# Designing a minibinder for an ESAT-6-like protein from Nocardia

Target sequence: MALTSLGGGSDAVGLEAGGISKVVSDLQDAITNLRNSVNQIDQAAQDAKNGWKGQASDKFNQVADAWNDEAKDLNQKLNAFSEAVDQGSKQLQSMDEV

Starting binder sequence: QKKKKKKKEKKKEKKAEKKLKKKRKSIKNHSKKLLKEFKDQVKILEKLISKKEDKKIKREADDVKRSADRLIKKFEEFLELMEKAD

Predicted complex (target, then binder):
Amino acid sequence: MALTSLGGGSDAVGLEAGGISKVVSDLQDAITNLRNSVNQIDQAAQDAKNGWKGQASDKFNQVADAWNDEAKDLNQKLNAFSEAVDQGSKQLQSMDEV
Amino acid sequence: QKKKKKKKEKKKEKKAEKKLKKKRKSIKNHSKKLLKEFKDQVKILEKLISKKEDKKIKREADDVKRSADRLIKKFEEFLELMEKAD
């Protein structure tokens, strides 16, 4: 059984091929669920911004805009995380030949 | 006659205000549920990566975690404003 580093770092990771597939699937599912949750919360923030228009409006707008900026940042980090998981999976699969 | 028109306008305004207040309550309750679900999903991610030794995957996951924590704090601020505005 060959061990190799995921993600191209200096660290060694001990993974079995069957366990790698499940771990990758669980991580990609968690990423998808987080992305969906961010999108739903973003929509809820926009709904609240529109629903409270004309009351405490400056405060609502400021917090909603800041939240939207943070949501964009999280989506970018979810993309980078998804790529790191995908790259690690490909490296292990390519080494596990039949 | 002319009184009727003004009363009809006032009744229409009251109905719209009641509908808006109901929508705000629905938005608030849904937002609280979404935040709880988001926190639960972050915990699931943390459990999955706590057993992972790949430094790149763990670093990227830590970046996600930090960004998620900032989002949680910001949305908790938003929920607090909703409570105060009611």
């Amino acid at each position: 059984m060959a061990l190799t580093s995921l993600g191209g770092g200096s660290d060694a990771v001990g993974l079995e091929a069957g366990g790698i597939s499940k771990v990758v699937s669980d991580l990609q599912d968690a990423i998808t669920n987080l992305r969906n949750s961010v999108n739903q919360i973003d929509q809820a923030a926009q709904d609240a911004k529109n629903g409270w228009k004309g009351q405490a409006s400056d405060k609502f707008n400021q917090v909603a805009d800041a939240w939207n900026d943070e949501a964009k940042d999280l989506n970018q980090k979810l993309n980078a995380f998804s790529e790191a998981v995908d790259q690690g999976s490909k490296q292990l699969q390519s080494m596990d030949e039949v | 006659q002319k009184k009727k028109k003004k009363k009809k306008e006032k009744k229409k305004e009251k109905k719209a205000e009641k509908k808006l207040k109901k929508k705000r309550k629905s938005i608030k309750n849904h937002s609280k549920k979404l935040l709880k679900e988001f926190k639960d999903q972050v915990k699931i991610l943390e459990k999955l990566i706590s057993k992972k030794e790949d430094k790149k995957i763990k670093r990227e996951a830590d970046d996600v975690k930090r960004s998620a924590d900032r989002l949680i704090k910001k949305f908790e601020e938003f929920l607090e404003l909703m409570e105060k505005a009611d």

All structures and outcomes here are computed predictions, not laboratory measurements.

## Design 1

What does glutamine in place of the binder's Glu60 do?

Result: Predicted affinity holds about level, and the starting design remains the incumbent, the best so far. Either side chain in this helix 2 position rests against target Ala80, Phe81 and Ala84. These nonpolar neighbors offer no charged partner, which may explain why removing the charge matters little.

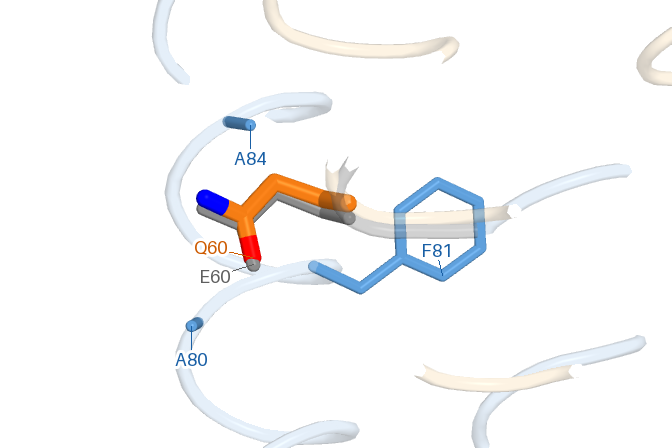
Glutamine (orange) in place of binder Glu60 (gray), with target Ala80, Phe81 and Ala84 in blue. Each close-up shows one of several predicted models, with close polar atoms joined by dashes; the text follows the consensus of the predictions, so the two can differ.

## Design 2

How does serine in place of the binder's Asp54 fare?

Result: The calculation has no clear preference, so the incumbent stays. Neither residue in this loop position keeps a steady contact with the target.

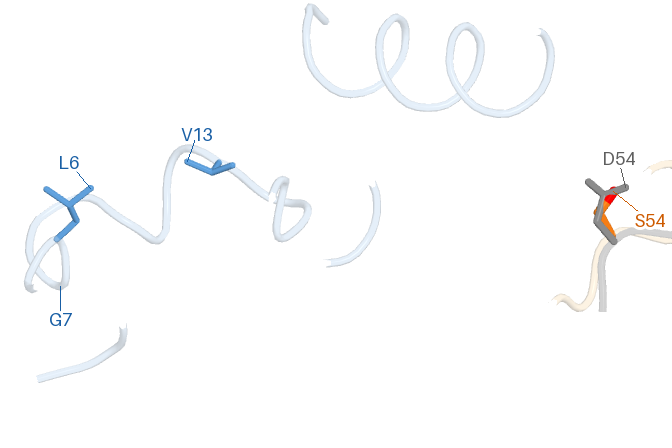
Serine in place of binder Asp54, with target Leu6, Gly7 and Val13.

## Design 3

What happens with methionine in place of the binder's Lys52?

Result: This design is predicted to bind better and becomes the incumbent. The loop lysine only grazes target Val23, whereas methionine settles against Val23 and Leu27. A flexible, uncharged side chain plausibly suits that hydrophobic patch better. The gain comes even though binder Arg24 loses its hydrogen bond to target Gln55 and binder Leu71 leaves target Leu74.

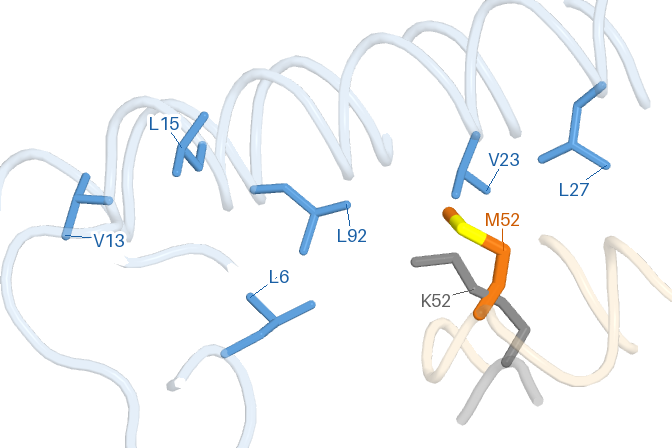
Methionine in place of binder Lys52, with target residues including Val23 and Leu27.

## Design 4

What follows when the binder takes glutamate in place of Ile27, phenylalanine in place of Leu34 and leucine in place of Glu77?

Result: Predicted affinity falls, and the mutations are dropped. In helix 1, Ile27 lies against target Asp47, Ala48 and Trp52; glutamate keeps only Asp47, a like charge. Phe34 retains target Gln40 but loses Ile41, while position 77 has no steady contact either way. Binder Met52 also slips off target Val23. Lost hydrophobic packing is a likely cause, but no single mutation can be blamed.

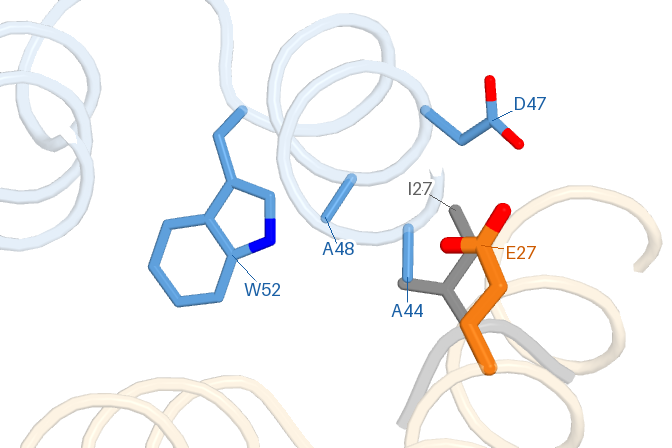
Glutamate in place of binder Ile27, with target Ala44, Asp47, Ala48 and Trp52.

## Design 5

How does arginine in place of the binder's Asp63 affect the interface?

Result: Predicted binding is essentially unchanged, and the incumbent stands. Both residues lean on target Lys77 from helix 2 without a salt bridge, which may be why reversing the charge is tolerated. Contacts gained elsewhere, including hydrogen bonds to target Gln55, bring no clear benefit.

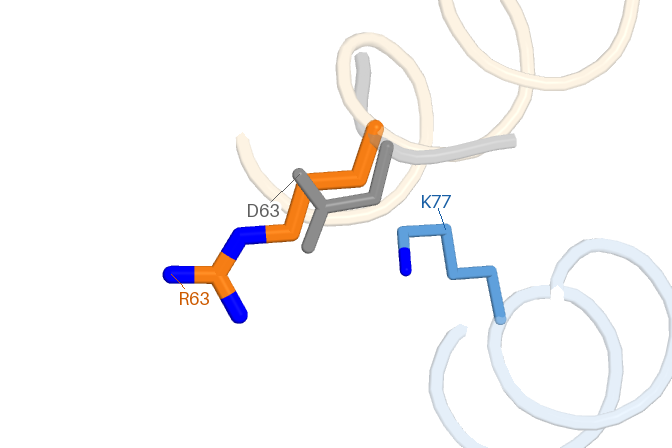
Arginine in place of binder Asp63, with target Lys77.

## Design 6

What is the effect of lysine in place of the binder's Arg70?

Result: The calculation rates the two about equally, so arginine stays. From helix 2 it forms a salt bridge with target Glu70, which lysine hardly reaches. Binder Ser67 meanwhile gains contact with target Lys77. The salt bridge appears dispensable in this setting.

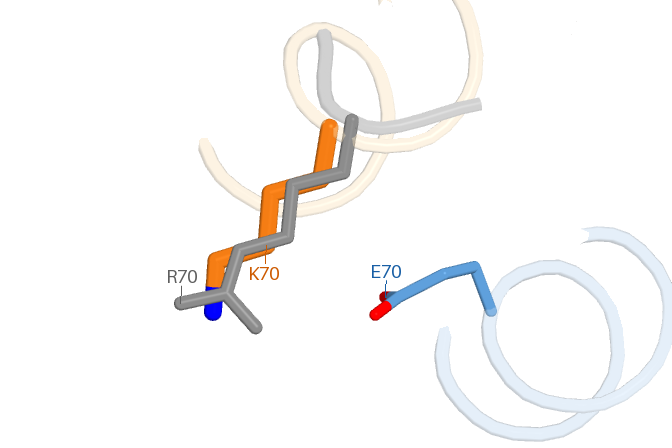
Lysine in place of binder Arg70, with target Glu70.

## Design 7

How does the binder fare with glutamate in place of Leu20, arginine in place of Lys74 and alanine in place of Asp86?

Result: Predicted affinity barely moves, and nothing is carried forward. Position 20 loosens its contact with target Gly51, and the terminal residue loses a faint touch on target Trp52. Arg74 rests on target Ala66, which lysine only brushes, and binder Leu71 regains target Leu74. These small changes may offset one another or simply matter little.

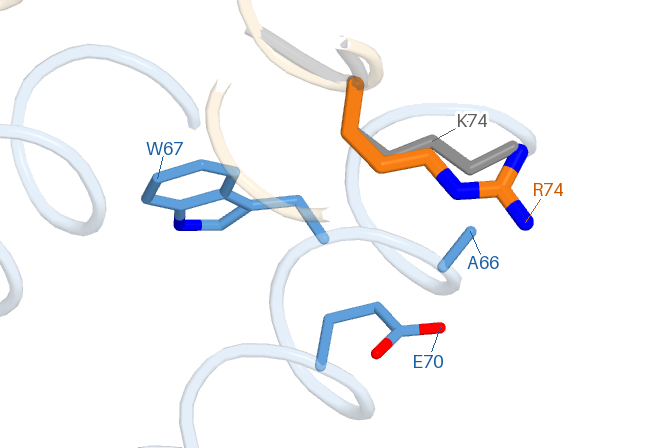
Arginine in place of binder Lys74, with target Ala66, Trp67 and Glu70.

## Design 8

What does glutamate in place of the binder's Ile57 change?

Result: The design is neither favored nor disfavored, leaving the incumbent in place. Glutamate keeps isoleucine's contacts with target Ala84 and Val85, perhaps through its methylene groups while its charge stays exposed. Elsewhere, binder Arg24 regains its bond to target Gln55 and binder Met52 leaves target Val23.

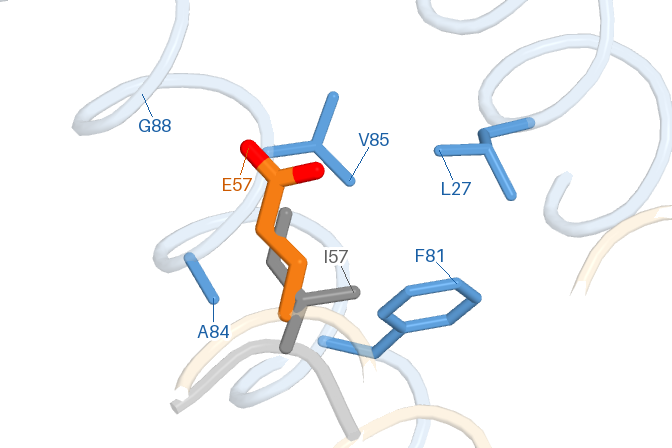
Glutamate in place of binder Ile57, with target residues including Phe81, Ala84 and Val85.

## Design 9

What does serine in place of the binder's Asp54 do alongside Met52?

Result: Again, predicted binding stays about the same, and aspartate is retained. As in design 2, neither loop residue engages the target steadily.

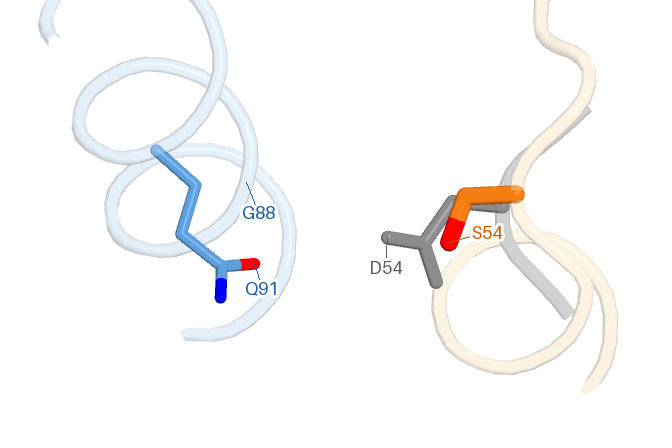
Serine in place of binder Asp54, with target Gly88 and Gln91.

## Design 10

What if the binder's helix 2 has glutamine in place of Leu71, leucine in place of Phe78 and isoleucine in place of Ala85?

Result: The combination is predicted to bind about as well as the incumbent and is not kept. Gln71 stays against target Trp67, adds a backbone hydrogen bond to it, and trades target Glu70 and Ala71 for Leu74. The smaller Leu78 loses target Ala64, while the larger Ile85 reaches beyond target Trp52 to Ala56 and Phe60. Gains and losses may cancel.

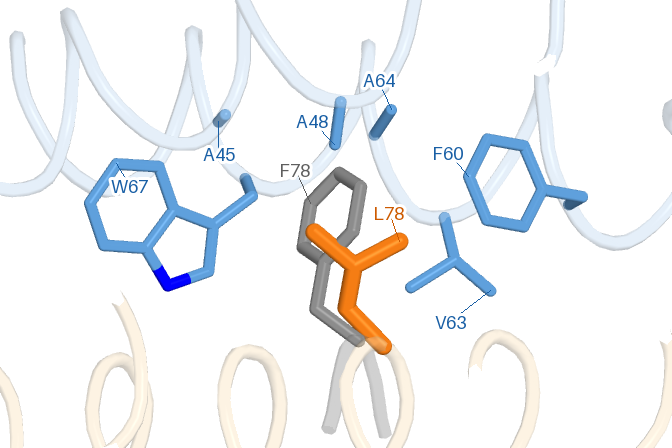
Leucine in place of binder Phe78, with target Ala45, Ala48, Phe60, Val63, Ala64 and Trp67.

## Design 11

How does the calculation treat asparagine in place of the binder's Ser31?

Result: The mutation is disfavored and discarded. Serine, in helix 1, just brushes target Ala44. Asparagine also grazes target Ala45, Ala48 and Trp67 without packing firmly, while binder Ile27 loses target Asp47 and binder Met52 loses target Val23. A larger polar group may crowd this nonpolar spot without finding a hydrogen-bond partner.

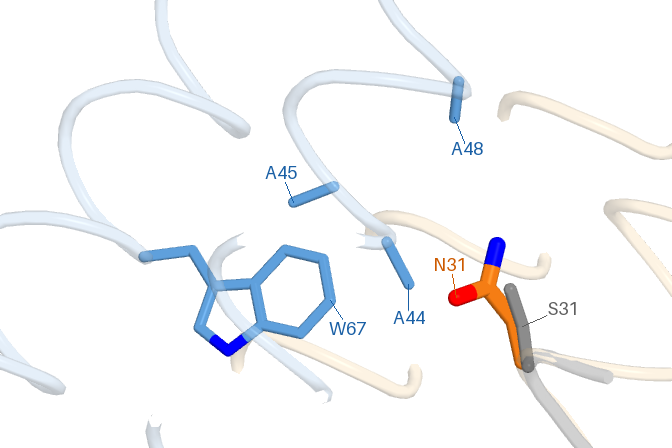
Asparagine in place of binder Ser31, with target Ala44, Ala45, Ala48 and Trp67.

## Design 12

What comes of glycine in place of the binder's Ala61?

Result: Predicted affinity rises, making this the new incumbent. Alanine sits against target Phe81 from helix 2, and glycine hardly touches it. Elsewhere, binder Arg24 bonds to target Gln55 and binder Ser67 meets target Lys77, while binder Gln41 leaves target Asn33 and Leu34. Glycine usually destabilizes a helix, but removing the methyl group may give Phe81 room. The contacts alone do not explain the gain.

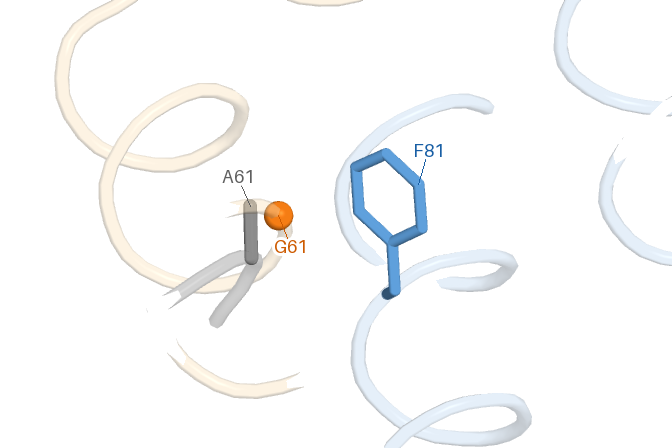
Glycine in place of binder Ala61, with target Phe81.

## Design 13

How does the binder respond to lysine in place of Ile27, histidine in place of Ala68 and tyrosine in place of Lys74?

Result: This design is predicted to bind far worse, so the incumbent stays. Lys27 loses target Ala48 and Trp52 and scarcely meets Asp47, despite their opposite charges. His68 only skims target Leu34 and Leu74, and Tyr74 exchanges target Trp67 for Ala66 and Glu70. Binder Arg24 loses its hydrogen bonds to target Gly51 and Gln55, although binder Gln41 gains one to target Ser37. As in design 4, a charge at position 27 accompanies a decline, but neither design isolates it.

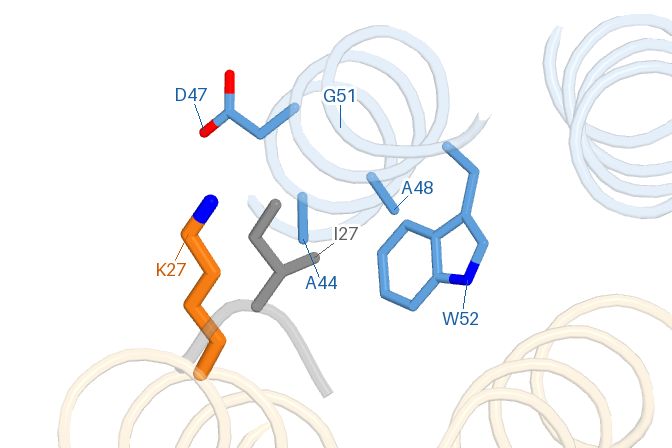
Lysine in place of binder Ile27, with target residues including Asp47, Ala48 and Trp52.

## Design 14

What does alanine in place of the binder's Ser67 do?

Result: There is little change in predicted affinity, and serine stays. Alanine keeps the contact with target Leu74 but gives up target Lys77 and a hydrogen bond to target Asp73. Binder Lys74 gains target Ala66. The hydroxyl seems optional, possibly because water competes for such bonds.

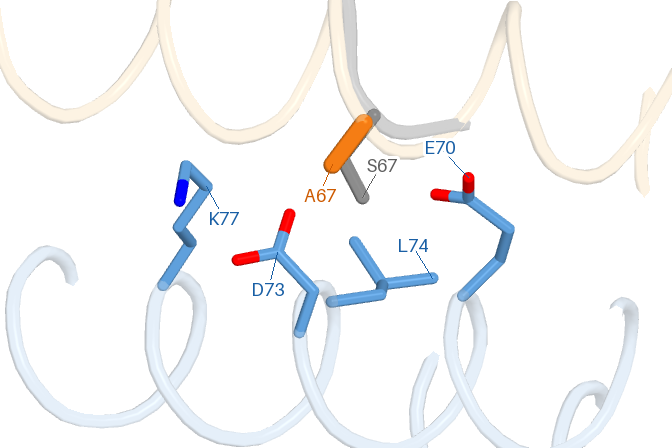
Alanine in place of binder Ser67, with target Glu70, Asp73, Leu74 and Lys77.

## Design 15

What happens when the binder's helix 2 carries asparagine in place of Glu77, methionine in place of Phe78 and threonine in place of Leu81?

Result: The calculation finds no clear difference, and the incumbent remains. Asn77 loosens from target Val63, Met78 loses target Ala48, and Thr81 keeps target Lys59 and Phe60. Binder Met82 picks up Ala48 and binder Ala85 gains a backbone hydrogen bond to target Gln55, which may compensate.

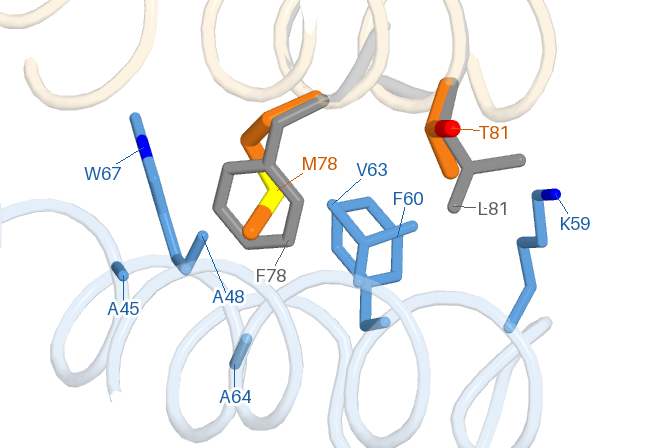
Methionine in place of binder Phe78 and threonine in place of Leu81, with target residues including Ala48, Lys59 and Phe60.

## Design 16

How does methionine in place of the binder's Phe78 fare alone?

Result: Predicted binding is comparable, so phenylalanine is retained. Methionine covers the same target pocket of Ala45, Ala48, Phe60, Val63 and Ala64. This suggests that hydrophobic bulk suffices there without an aromatic ring.

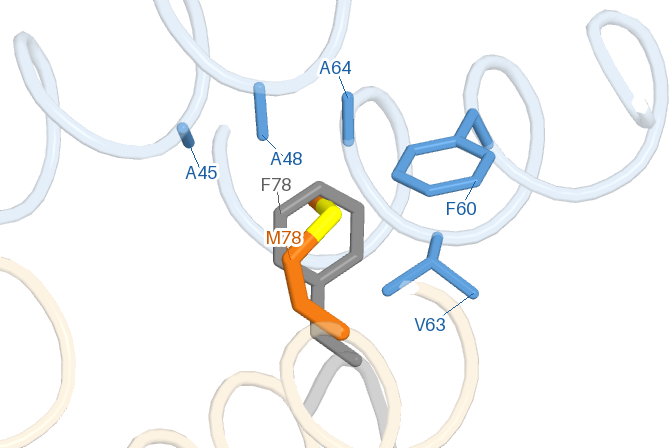
Methionine in place of binder Phe78, with target Ala45, Ala48, Phe60, Val63 and Ala64.

## Design 17

What follows from giving the binder isoleucine in place of Lys28, leucine in place of Phe38 and alanine in place of Leu71?

Result: Together the mutations are predicted to boost binding, and all pass into the new incumbent. In helix 1, Ile28 meets target Trp52, where lysine has no steady contact. Leu38 keeps target Leu34 and Ile41 but releases Val38 and Leu74. In helix 2, Ala71 retains only target Trp67. Nearby, binder Ser67 gains a hydrogen bond to the backbone of target Leu74, and further along binder Met82 reaches target Ala48. Better coverage of Trp52 and less central bulk may both help, but their shares cannot be separated.

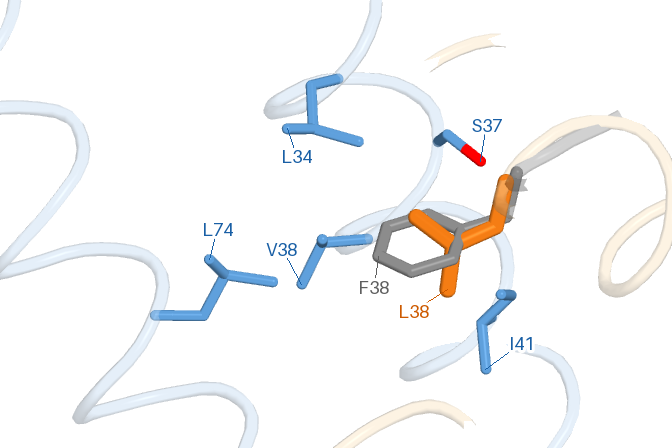
Leucine in place of binder Phe38, with target Leu34, Ser37, Val38, Ile41 and Leu74.

## Design 18

What if the binder has asparagine in place of Asp63, methionine in place of Phe78 and leucine in place of Ala85?

Result: Predicted affinity is about even with the incumbent's, and the mutations are set aside. Asn63 still rests on target Lys77. Met78 loses target Ala48 and Val63, and binder Glu77 also leaves Val63. Leu85 packs against target Trp52 where alanine only brushes it, perhaps balancing those losses.

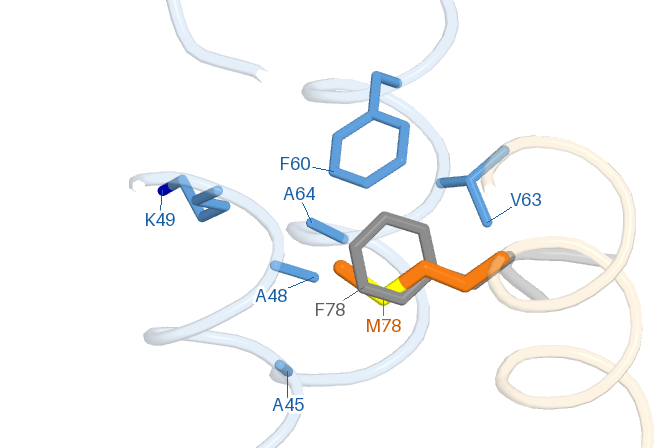
Methionine in place of binder Phe78, with target residues including Ala45, Phe60 and Ala64.

## The final design

Design 17 is the best overall, carrying Ile28, Leu38, Met52, Gly61 and Ala71. It is predicted to bind far better than the starting design, and its interface is modelled with confidence.

Final binder sequence: QKKKKKKKEKKKEKKAEKKLKKKRKSIINHSKKLLKELKDQVKILEKLISKMEDKKIKREGDDVKRSADRAIKKFEEFLELMEKAD

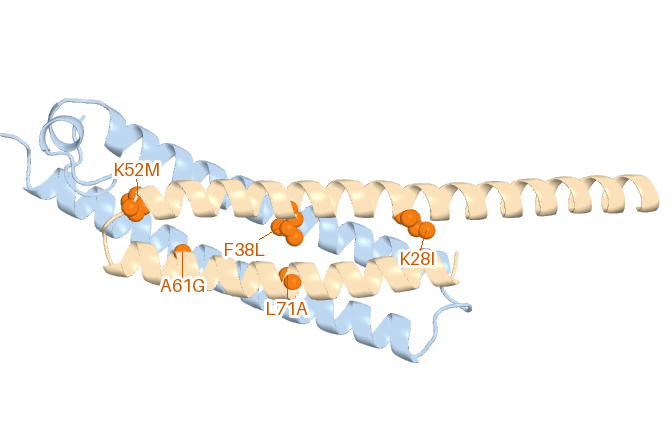
The final complex, with the target pale blue, the binder pale orange and side chains that differ from the start as orange spheres.

## What this target wants from a binder

The predictions favor hydrophobic coverage along the target's helices. At one end, binder Ile27, Ile28 and Met82 cover target Trp52, while binder Arg24 hydrogen-bonds to target Gly51 and Gln55. Binder position 78 fills the pocket by target Phe60, accepting methionine as well as phenylalanine. At the other end, methionine is favored over lysine at binder position 52, beside target Leu27. Binder Leu45, Ile49 and Val64 surround target Phe81, and binder Phe75 meets target Ile41 and Trp67, though these positions are untested.

More bulk is not always favored. Glycine is preferred to alanine at binder position 61, and the smaller Leu38 and Ala71 belong to a favored combination. Polar changes at binder positions 54, 60, 63, 67 and 70 make little predicted difference.

The calculations argue against asparagine at binder position 31, where the small serine fares better. They also suggest avoiding either charge at position 27 and preserving the nonpolar packing around target Ala48 and Trp52, although that evidence comes only from combined mutations.